# A minibinder along the edge of prefoldin subunit alpha

Our starting design is a 67-residue minibinder that lays a strand and a helix against prefoldin subunit alpha from a Thermoprotei archaeon.

Target sequence: MELLRFNSFEEFLRHLNAQIEQTRSQLSELLRRYNEIKERAERLRSIEERLSKALGVKLESVNEIDLKGLKLVVGARPTDEAQVLMEVIQSLKNRLEVLMKLQKLIEDIAKNLREISDMTLLVETVNDIPVKILLCEAK

Starting binder: SYTLEIYLRRRGPNGTIFYVKIRITIFPDGDSVAVRVEVSSDDDEAREEVREEFKEALEKIFGVEVS

A model of the two together, with the target as the first chain:
């Protein structure tokens, strides 16, 4: 939980825009990693199928095979990693939606207070998401 | 669900400071979301002044009547 102070609506809106862009960047990177994990899982599953056919056995319980000093991981748990990543991705999508709605709201409030006093904003955040905003006269 | 509270300081005729709170609650409702917007204050006049001032903006952004 953090308390932030802004000297104007414009300063707060710049902060929100930076958070939105940072969240978009984090989301893009996590989606790229998620796709890489999915691709590796598909390749490993294909290898497992070919080995099962060639060896005449099921390899579902074998996670590691040693081939001439190289360790081959078969049946690794990429779905566990992908599941955790997808949960974080969903959290970032939710954060982005809230931040964008808040940005729109603050823009409209700033327009309605166009007798344009500089306002001081005190913003309480939880996990970097605003939950309380105190609007004060600057002077 | 998500709750956002916005606090406005208002100065009364004698320099008395009142706080007016705008509370926005967003919660699941079937396949969509429901929104509740409430304006409250210990001072009735300050509450109604803020409600009138922001009613149109809040209803436009959230699509609900301010209570």
């Amino acid at each position: 939980m953090e308390l932030l102070r802004f000297n104007s609506f414009e300063e707060f809106l710049r902060h929100l825009n930076a958070q939105i862009e940072q969240t978009r960047s984090q989301l893009s990177e996590l989606l790229r990693r998620y796709n890489e994990i999915k691709e590796r899982a598909e390749r490993l599953r294909s290898i497992e199928e070919r080995l099962s056919k060639a060896l005449g056995v099921k390899l579902e319980s074998v996670n590691e095979i040693d081939l001439k000093g190289l360790k081959l991981v078969v049946g690794a748990r990429p779905t566990d990693e992908a599941q955790v990543l997808m949960e974080v991705i969903q959290s970032l999508k939710n954060r982005l939606e809230v931040l964008m709605k808040l940005q729109k709201l603050i823009e409209d409030i700033a327009k309605n207070l166009r007798e344009i006093s500089d306002m001081t904003l005190l913003v309480e955040t939880v996990n970097d998401i605003p939950v309380k905003i105190l609007l004060c006269e600057a002077k | 669900s998500y709750t956002l509270e916005i606090y406005l300081r208002r100065r009364g005729p004698n320099g008395t400071i009142f706080y007016v709170k705008i509370r926005i609650t967003i919660f699941p409702d079937g396949d969509s979301v429901a929104v509740r917007v409430e304006v409250s204050s210990d001072d009735d006049e300050a509450r109604e002044e803020v409600r009138e001032e922001f009613k149109e903006a809040l209803e436009k952004i959230f699509g609900v009547e301010v209570s």

The binder's first strand pairs with a target strand, Glu5 and Tyr7 making backbone hydrogen bonds along the target's Val131, Ile133 and Leu135. The binder's Tyr2, Leu4, Ile6 and Leu8 add side-chain packing, while its helix sets Phe54, Ile61 and Phe62 against a target helix around Leu105 and Ile109.

Every structure and binding outcome here is computed by a model, not measured. Each candidate is built on the running best and compared with it.

## The strand pairing and the helix beside it

We begin with L4R+E53F+A57L, which is predicted to bind worse. Binder Leu4 had packed against the target's Val131 and Ile133, while Glu53 and Ala57 only grazed target Asn112. The model cannot place this variant reliably, so we have no new contacts to read. A charged arginine among nonpolar side chains is one plausible cause.

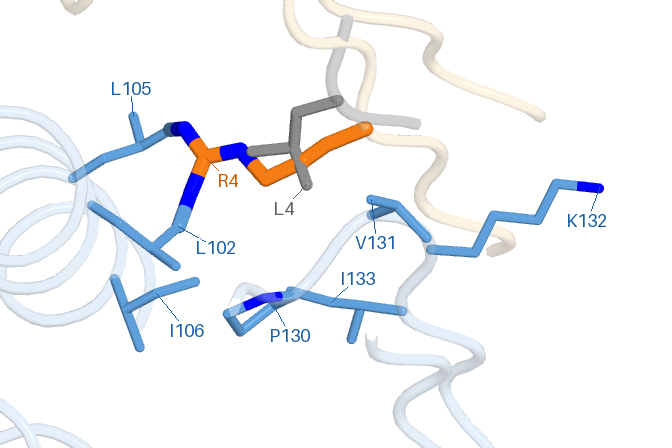
L4R near target Val131 and Ile133, with the old side chain gray, the new one orange and the target's residues blue. Dashes in these pictures mark polar contacts in a single prediction; a bond that most other predictions lack is treated as absent in the text.

With R9L+R10Y+E53V, predicted affinity increases greatly. On the binder strand, Arg9 hardly reached the target, whereas Leu9 packs against target Leu134 and forms a backbone hydrogen bond with Leu135. Position 10 makes no lasting contact either way. On the helix, Val53 settles against target Asn112, and binder Phe54 picks up the Leu105 contact that Phe62 loses. Longer strand pairing and closer helix packing may both contribute. This becomes the running best.

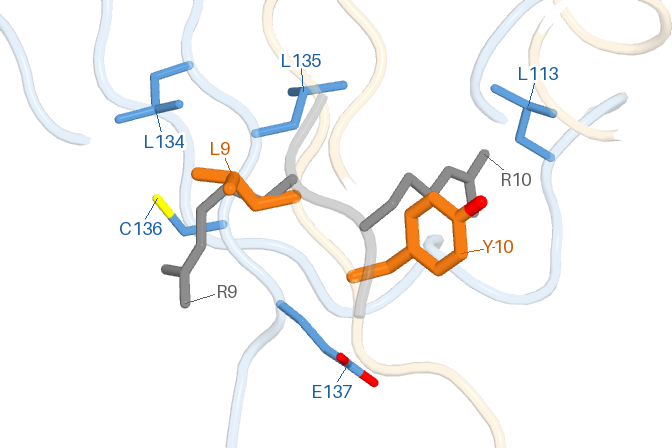
R9L and R10Y with target Leu134, Leu135, Cys136 and Glu137.

Next, Y7K+L8Y+R11L is expected to reduce affinity. Binder Lys7 keeps the tyrosine's backbone bonds and its packing on target Leu134. Tyr8 reaches beyond target Leu135 to Ile116 and Met119, while position 11 loses a marginal touch on Glu137. Binder Leu9 also loses its backbone bond, so the wider packing may come at the expense of strand pairing.

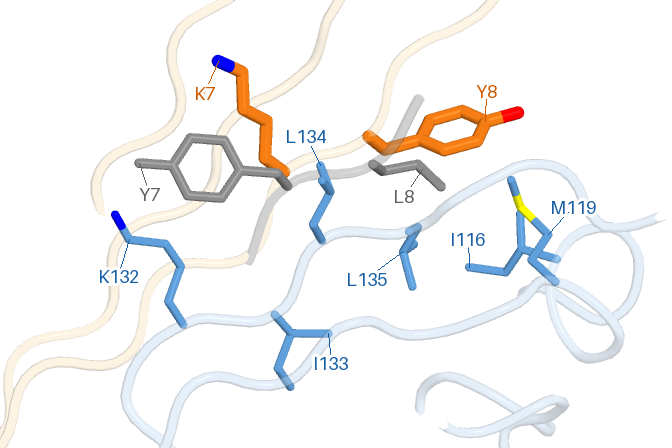
Y7K and L8Y with target Ile116, Met119, Leu134 and Leu135.

For E5M+L58V, the predicted effect is negative. Binder Met5 preserves the glutamate's backbone bonds and its packing on target Lys132. On the helix, Leu58 had rested on target Leu105, which the shorter valine scarcely reaches. Binder Val53 gains target Leu113, but Phe54 loses Leu105 and Ile6 loses Leu135, suggesting a looser fit overall.

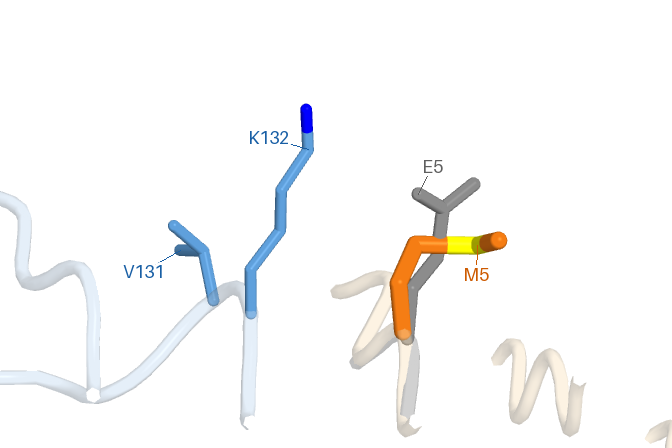
E5M beside target Val131 and Lys132.

L4M+R11E+L58M is predicted to bind far worse. The binder leucines had packed against the target's Val131, Ile133 and Leu105, and Arg11 had brushed Glu137. No dependable binding arrangement emerges. Methionine is nonpolar but more flexible and differently shaped than leucine, and Glu11 could repel target Glu137. We cannot separate those possibilities.

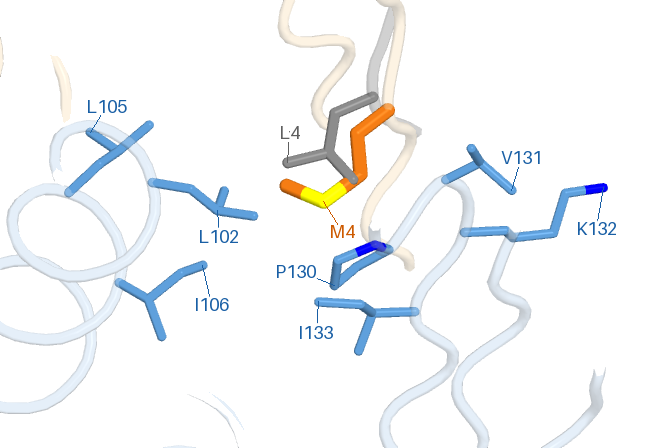
L4M among target Leu102, Val131 and Ile133.

## Around target Asp108 and Asn112

Now take E49R+V53Y+K60R, for which predicted affinity increases. Binder Val53 had packed only against target Asn112. Tyr53 covers Ile109, Asn112 and Leu113, and hydrogen-bonds to Asp108 and to the backbone of Asp108 and Ile109. A ring tipped with a hydroxyl seems well suited to this partly polar surface. Binder Arg60 forms a salt bridge with Asp108, where lysine had no stable contact, and position 49 stays unengaged. All three changes enter the running best.

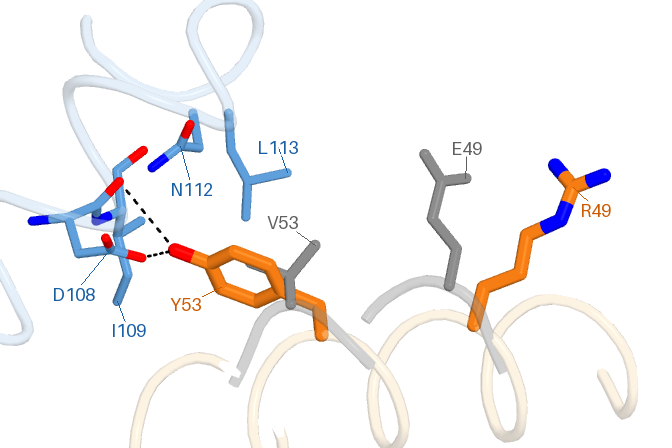
V53Y and E49R with target Asp108, Ile109, Asn112 and Leu113.

S1D+L8M+Y53V is predicted to bind worse. Binder Val53 still packs against target Asn112 and Leu113, but gives up Ile109 and the tyrosine's hydrogen bonds. Met8 keeps target Leu135 and loses Met119, while position 1 remains free. Binder Ile61 also loses a backbone hydrogen bond to target Lys101. A new salt bridge from binder Arg49 to target Glu115 apparently cannot compensate.

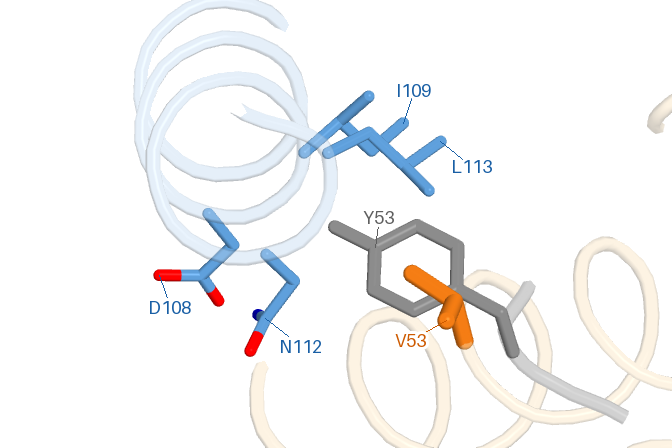
Y53V with target Asp108, Ile109, Asn112 and Leu113.

## The nonpolar faces of strand and helix

With Y2W+Y7V+I61L, predicted affinity decreases sharply. In the running best, binder Tyr2 packs against target Val98 and Ile129 and hydrogen-bonds to the Pro130 backbone. Tyr7 lies on target Leu134, and Ile61 fits against Lys101, Lys104 and Leu105. The variant's placement is too uncertain to interpret. Tryptophan lacks the tyrosine hydroxyl and leucine branches differently from isoleucine, so several fits may be disturbed.

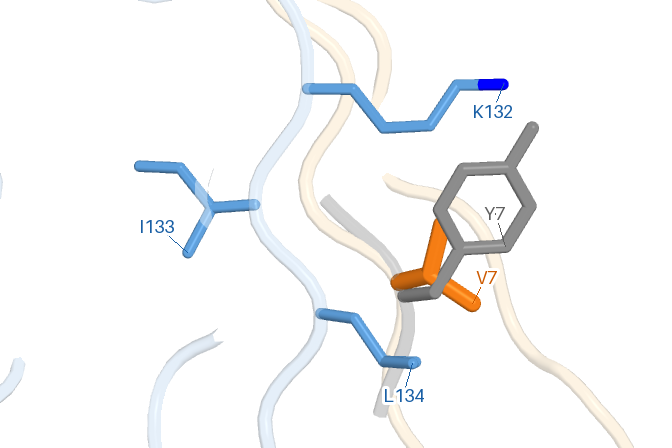
Y7V beside target Lys132, Ile133 and Leu134.

The predicted effect of Y7M+L9Y+I61Y is strongly negative. The binder loses the ring that lay on target Leu134 and gains rings at position 9, by now only lightly touching the target, and at position 61. Crowding near target Lys101 and Leu105 is conceivable, but the model offers no trustworthy complex in which to check.

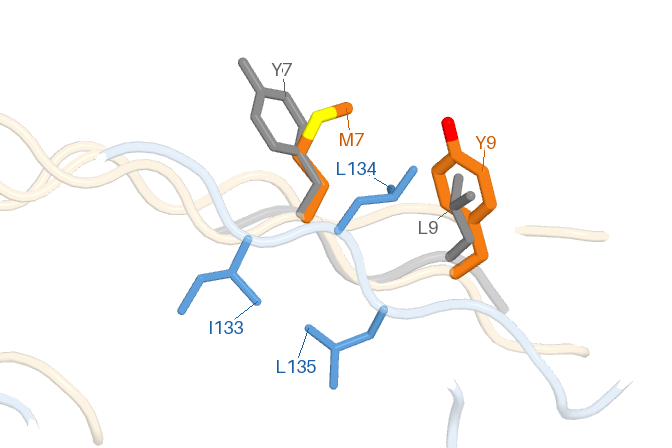
Y7M and L9Y along target Ile133, Leu134 and Leu135.

L4Y+I6S+R60E is expected to reduce affinity greatly. Binder Leu4 and Ile6 had covered the target's Val131, Ile133 and Leu135, and Arg60 had paired with Asp108. Again the binder finds no clear position. Serine offers little nonpolar surface, tyrosine may be too bulky, and glutamate would put like charges together.

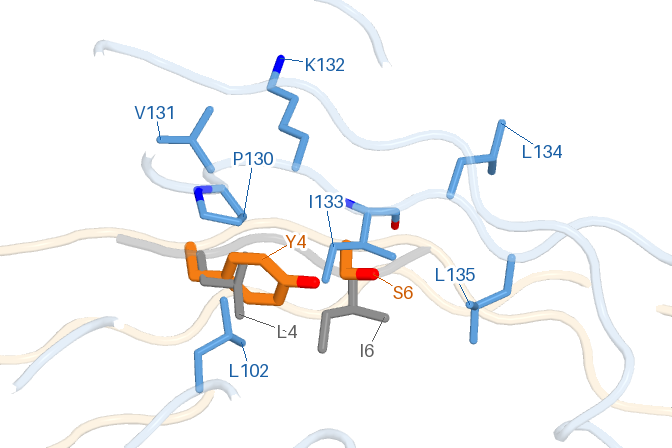
L4Y and I6S, overlaid on the earlier design's pose, with target Val131, Ile133 and Leu135.

L4R+L9F+L58F is predicted to bind much worse. Arginine again replaces the binder leucine lying on target Val131 and Ile133, while phenylalanines replace those near target Leu134 and Leu105. With the docking unresolved, we can only suspect a poorly accommodated charge or excess bulk.

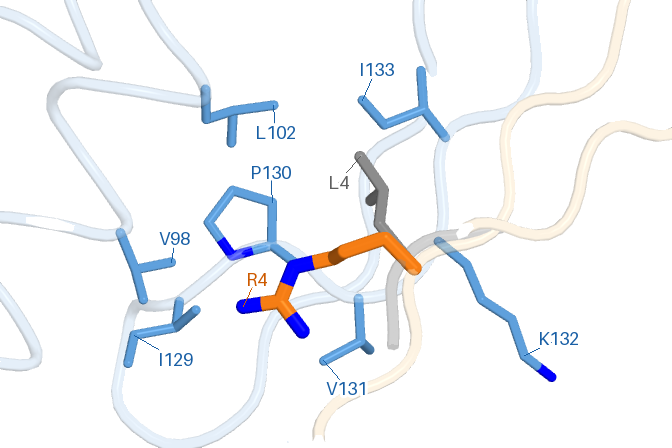
L4R, overlaid on the earlier design's pose, with target Val98, Leu102, Val131 and Ile133.

For L9I+F54E+I61L, predicted affinity decreases steeply. The changes at binder positions 9 and 61 alter only branching, but Glu54 puts a carboxylate where a ring packed against target Leu105 and Ile109. Burying that charge would probably be costly, though no reliable structure shows which change matters.

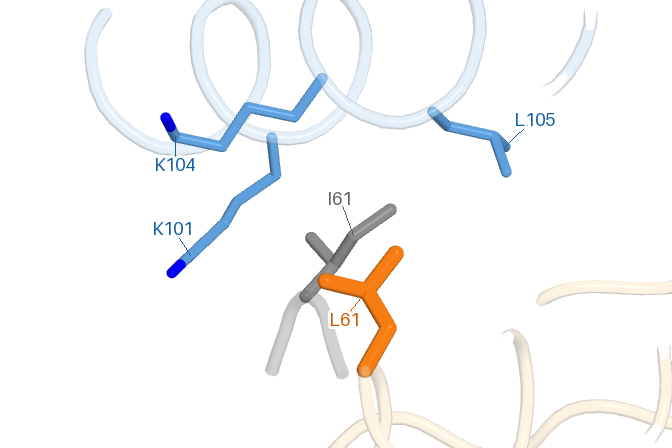
I61L, overlaid on the earlier design's pose, with target Lys101, Lys104 and Leu105.

L4K+Y53M+F54E also has a large negative predicted effect. The binder now carries charges at positions that faced the target's Val131, Ile133, Leu105 and Ile109, and methionine cannot reproduce the hydroxyl bonding of Tyr53. Any of these could explain why the model settles on no convincing complex.

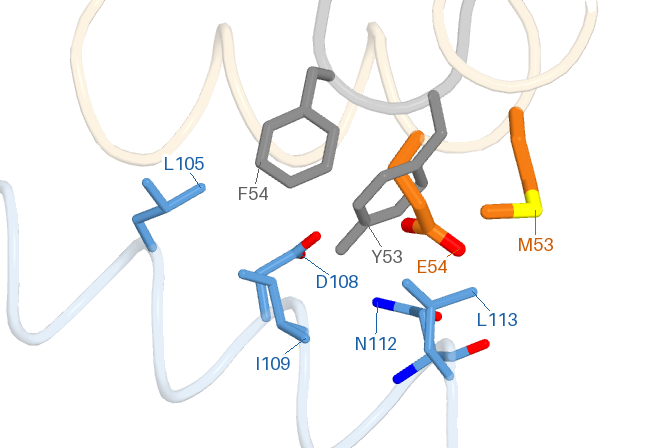
Y53M and F54E, overlaid on the earlier design's pose, with target Leu105, Asp108, Ile109, Asn112 and Leu113.

## The rims of the interface

Y2L+E5D+R60Q is predicted to bind far worse. Binder Leu2 only skims target Val98, losing the tyrosine's Ile129 packing and its hydrogen bond to Pro130. The shorter Asp5 keeps the backbone pairing but no longer packs against target Lys132. Neutral Gln60 loses the Asp108 salt bridge, and binder Tyr53 slips off Ile109. Backbone pairing alone appears insufficient.

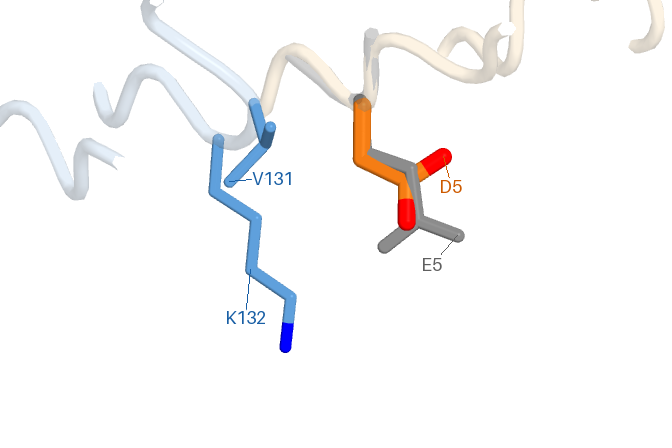
E5D beside target Val131 and Lys132.

Y2M+Y7V+L9G is expected to reduce affinity substantially. Binder Met2 keeps target Val98 but loses Ile129 and the Pro130 hydrogen bond. Val7 retains the backbone bonds and Leu134 packing, while Gly9 has only a faint contact with target Met119. Although binder Glu5 gains a salt bridge to target Lys132, the lost tyrosine contacts and a more flexible strand may outweigh it.

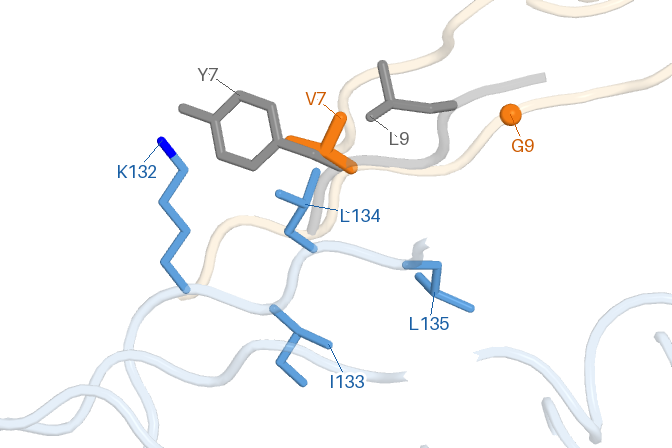
Y7V and L9G along target Lys132, Ile133, Leu134 and Leu135.

With T16S+Y53V, predicted affinity decreases greatly. Position 16, on the binder's second strand, has no lasting target contact before or after. Val53 merely grazes target Asn112, surrendering the tyrosine's packing and hydrogen bonds, while binder Leu4 gains target Pro130. Position 53 is the likelier cause, although an indirect effect of Ser16 remains possible.

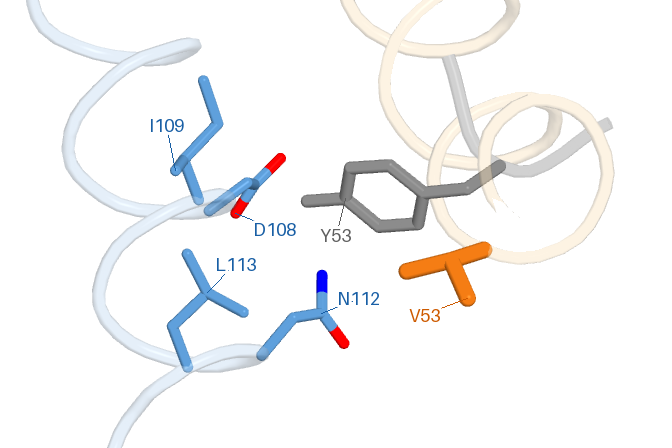
Y53V with target Asp108, Ile109, Asn112 and Leu113.

I26V+F62Y is expected to enhance affinity. Binder position 26, on the second strand, stays clear of the target. Tyr62 packs against target Lys101 just as phenylalanine did, and binder Ile6 loses its contact with Ile133. The contacts do not explain this gain. Both changes are carried forward.

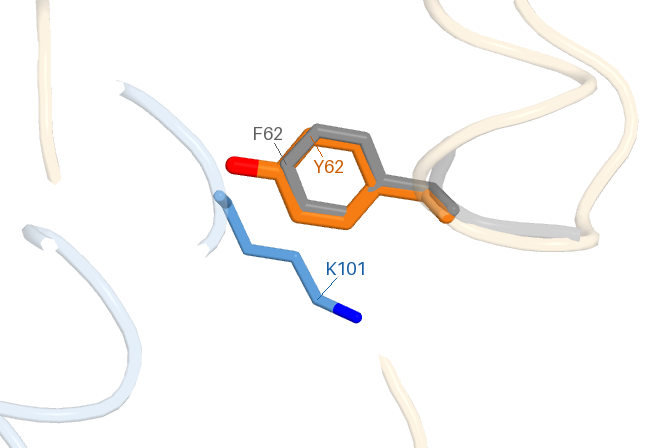
F62Y beside target Lys101.

## The interface as a whole

That last candidate is the overall best. It differs from the start by R9L+R10Y+I26V+E49R+E53Y+K60R+F62Y and is predicted to bind far better, with a confidently modelled interface.

Final binder: SYTLEIYLLYRGPNGTIFYVKIRITVFPDGDSVAVRVEVSSDDDEARERVREYFKEALERIYGVEVS

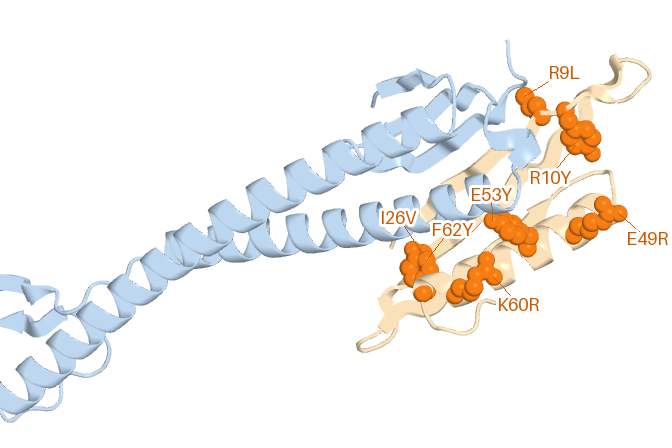
The whole final complex, with the target pale blue, the binder pale orange and side chains that differ from the start as orange spheres.

So what does this target want? Because changes always came in groups, the preferences at individual positions are inferences.

Along the target strand, the predictions favor backbone pairing through binder positions 5 and 7, supported by side chains that fit. Tyr2 supplies a ring for target Val98 and Ile129 and a hydrogen bond to Pro130. Leu4, Ile6 and Leu8 cover the nonpolar surface of target Val131, Ile133, Leu135 and Met119, while Glu5 and Tyr7 lie on Lys132 and Leu134. Leucine is the favored choice at binder position 9, though its later contacts are slight.

Along the target helix, the predictions favor nonpolar Phe54, Leu58 and Ile61 around target Leu105, with an aromatic residue at binder position 62 against Lys101. Around target Asp108 they favor polar partners: Tyr53, which both packs and hydrogen-bonds, and Arg60, which supplies the opposite charge.

They argue against charges at binder positions 4 and 54, smaller side chains at 2, 6, 53 and 58, and losing the arginine at 60. Even conservative replacements of Leu4, Leu58 or Ile61 appear only in candidates predicted to bind worse, suggesting that this surface needs the right shape as well as nonpolar chemistry.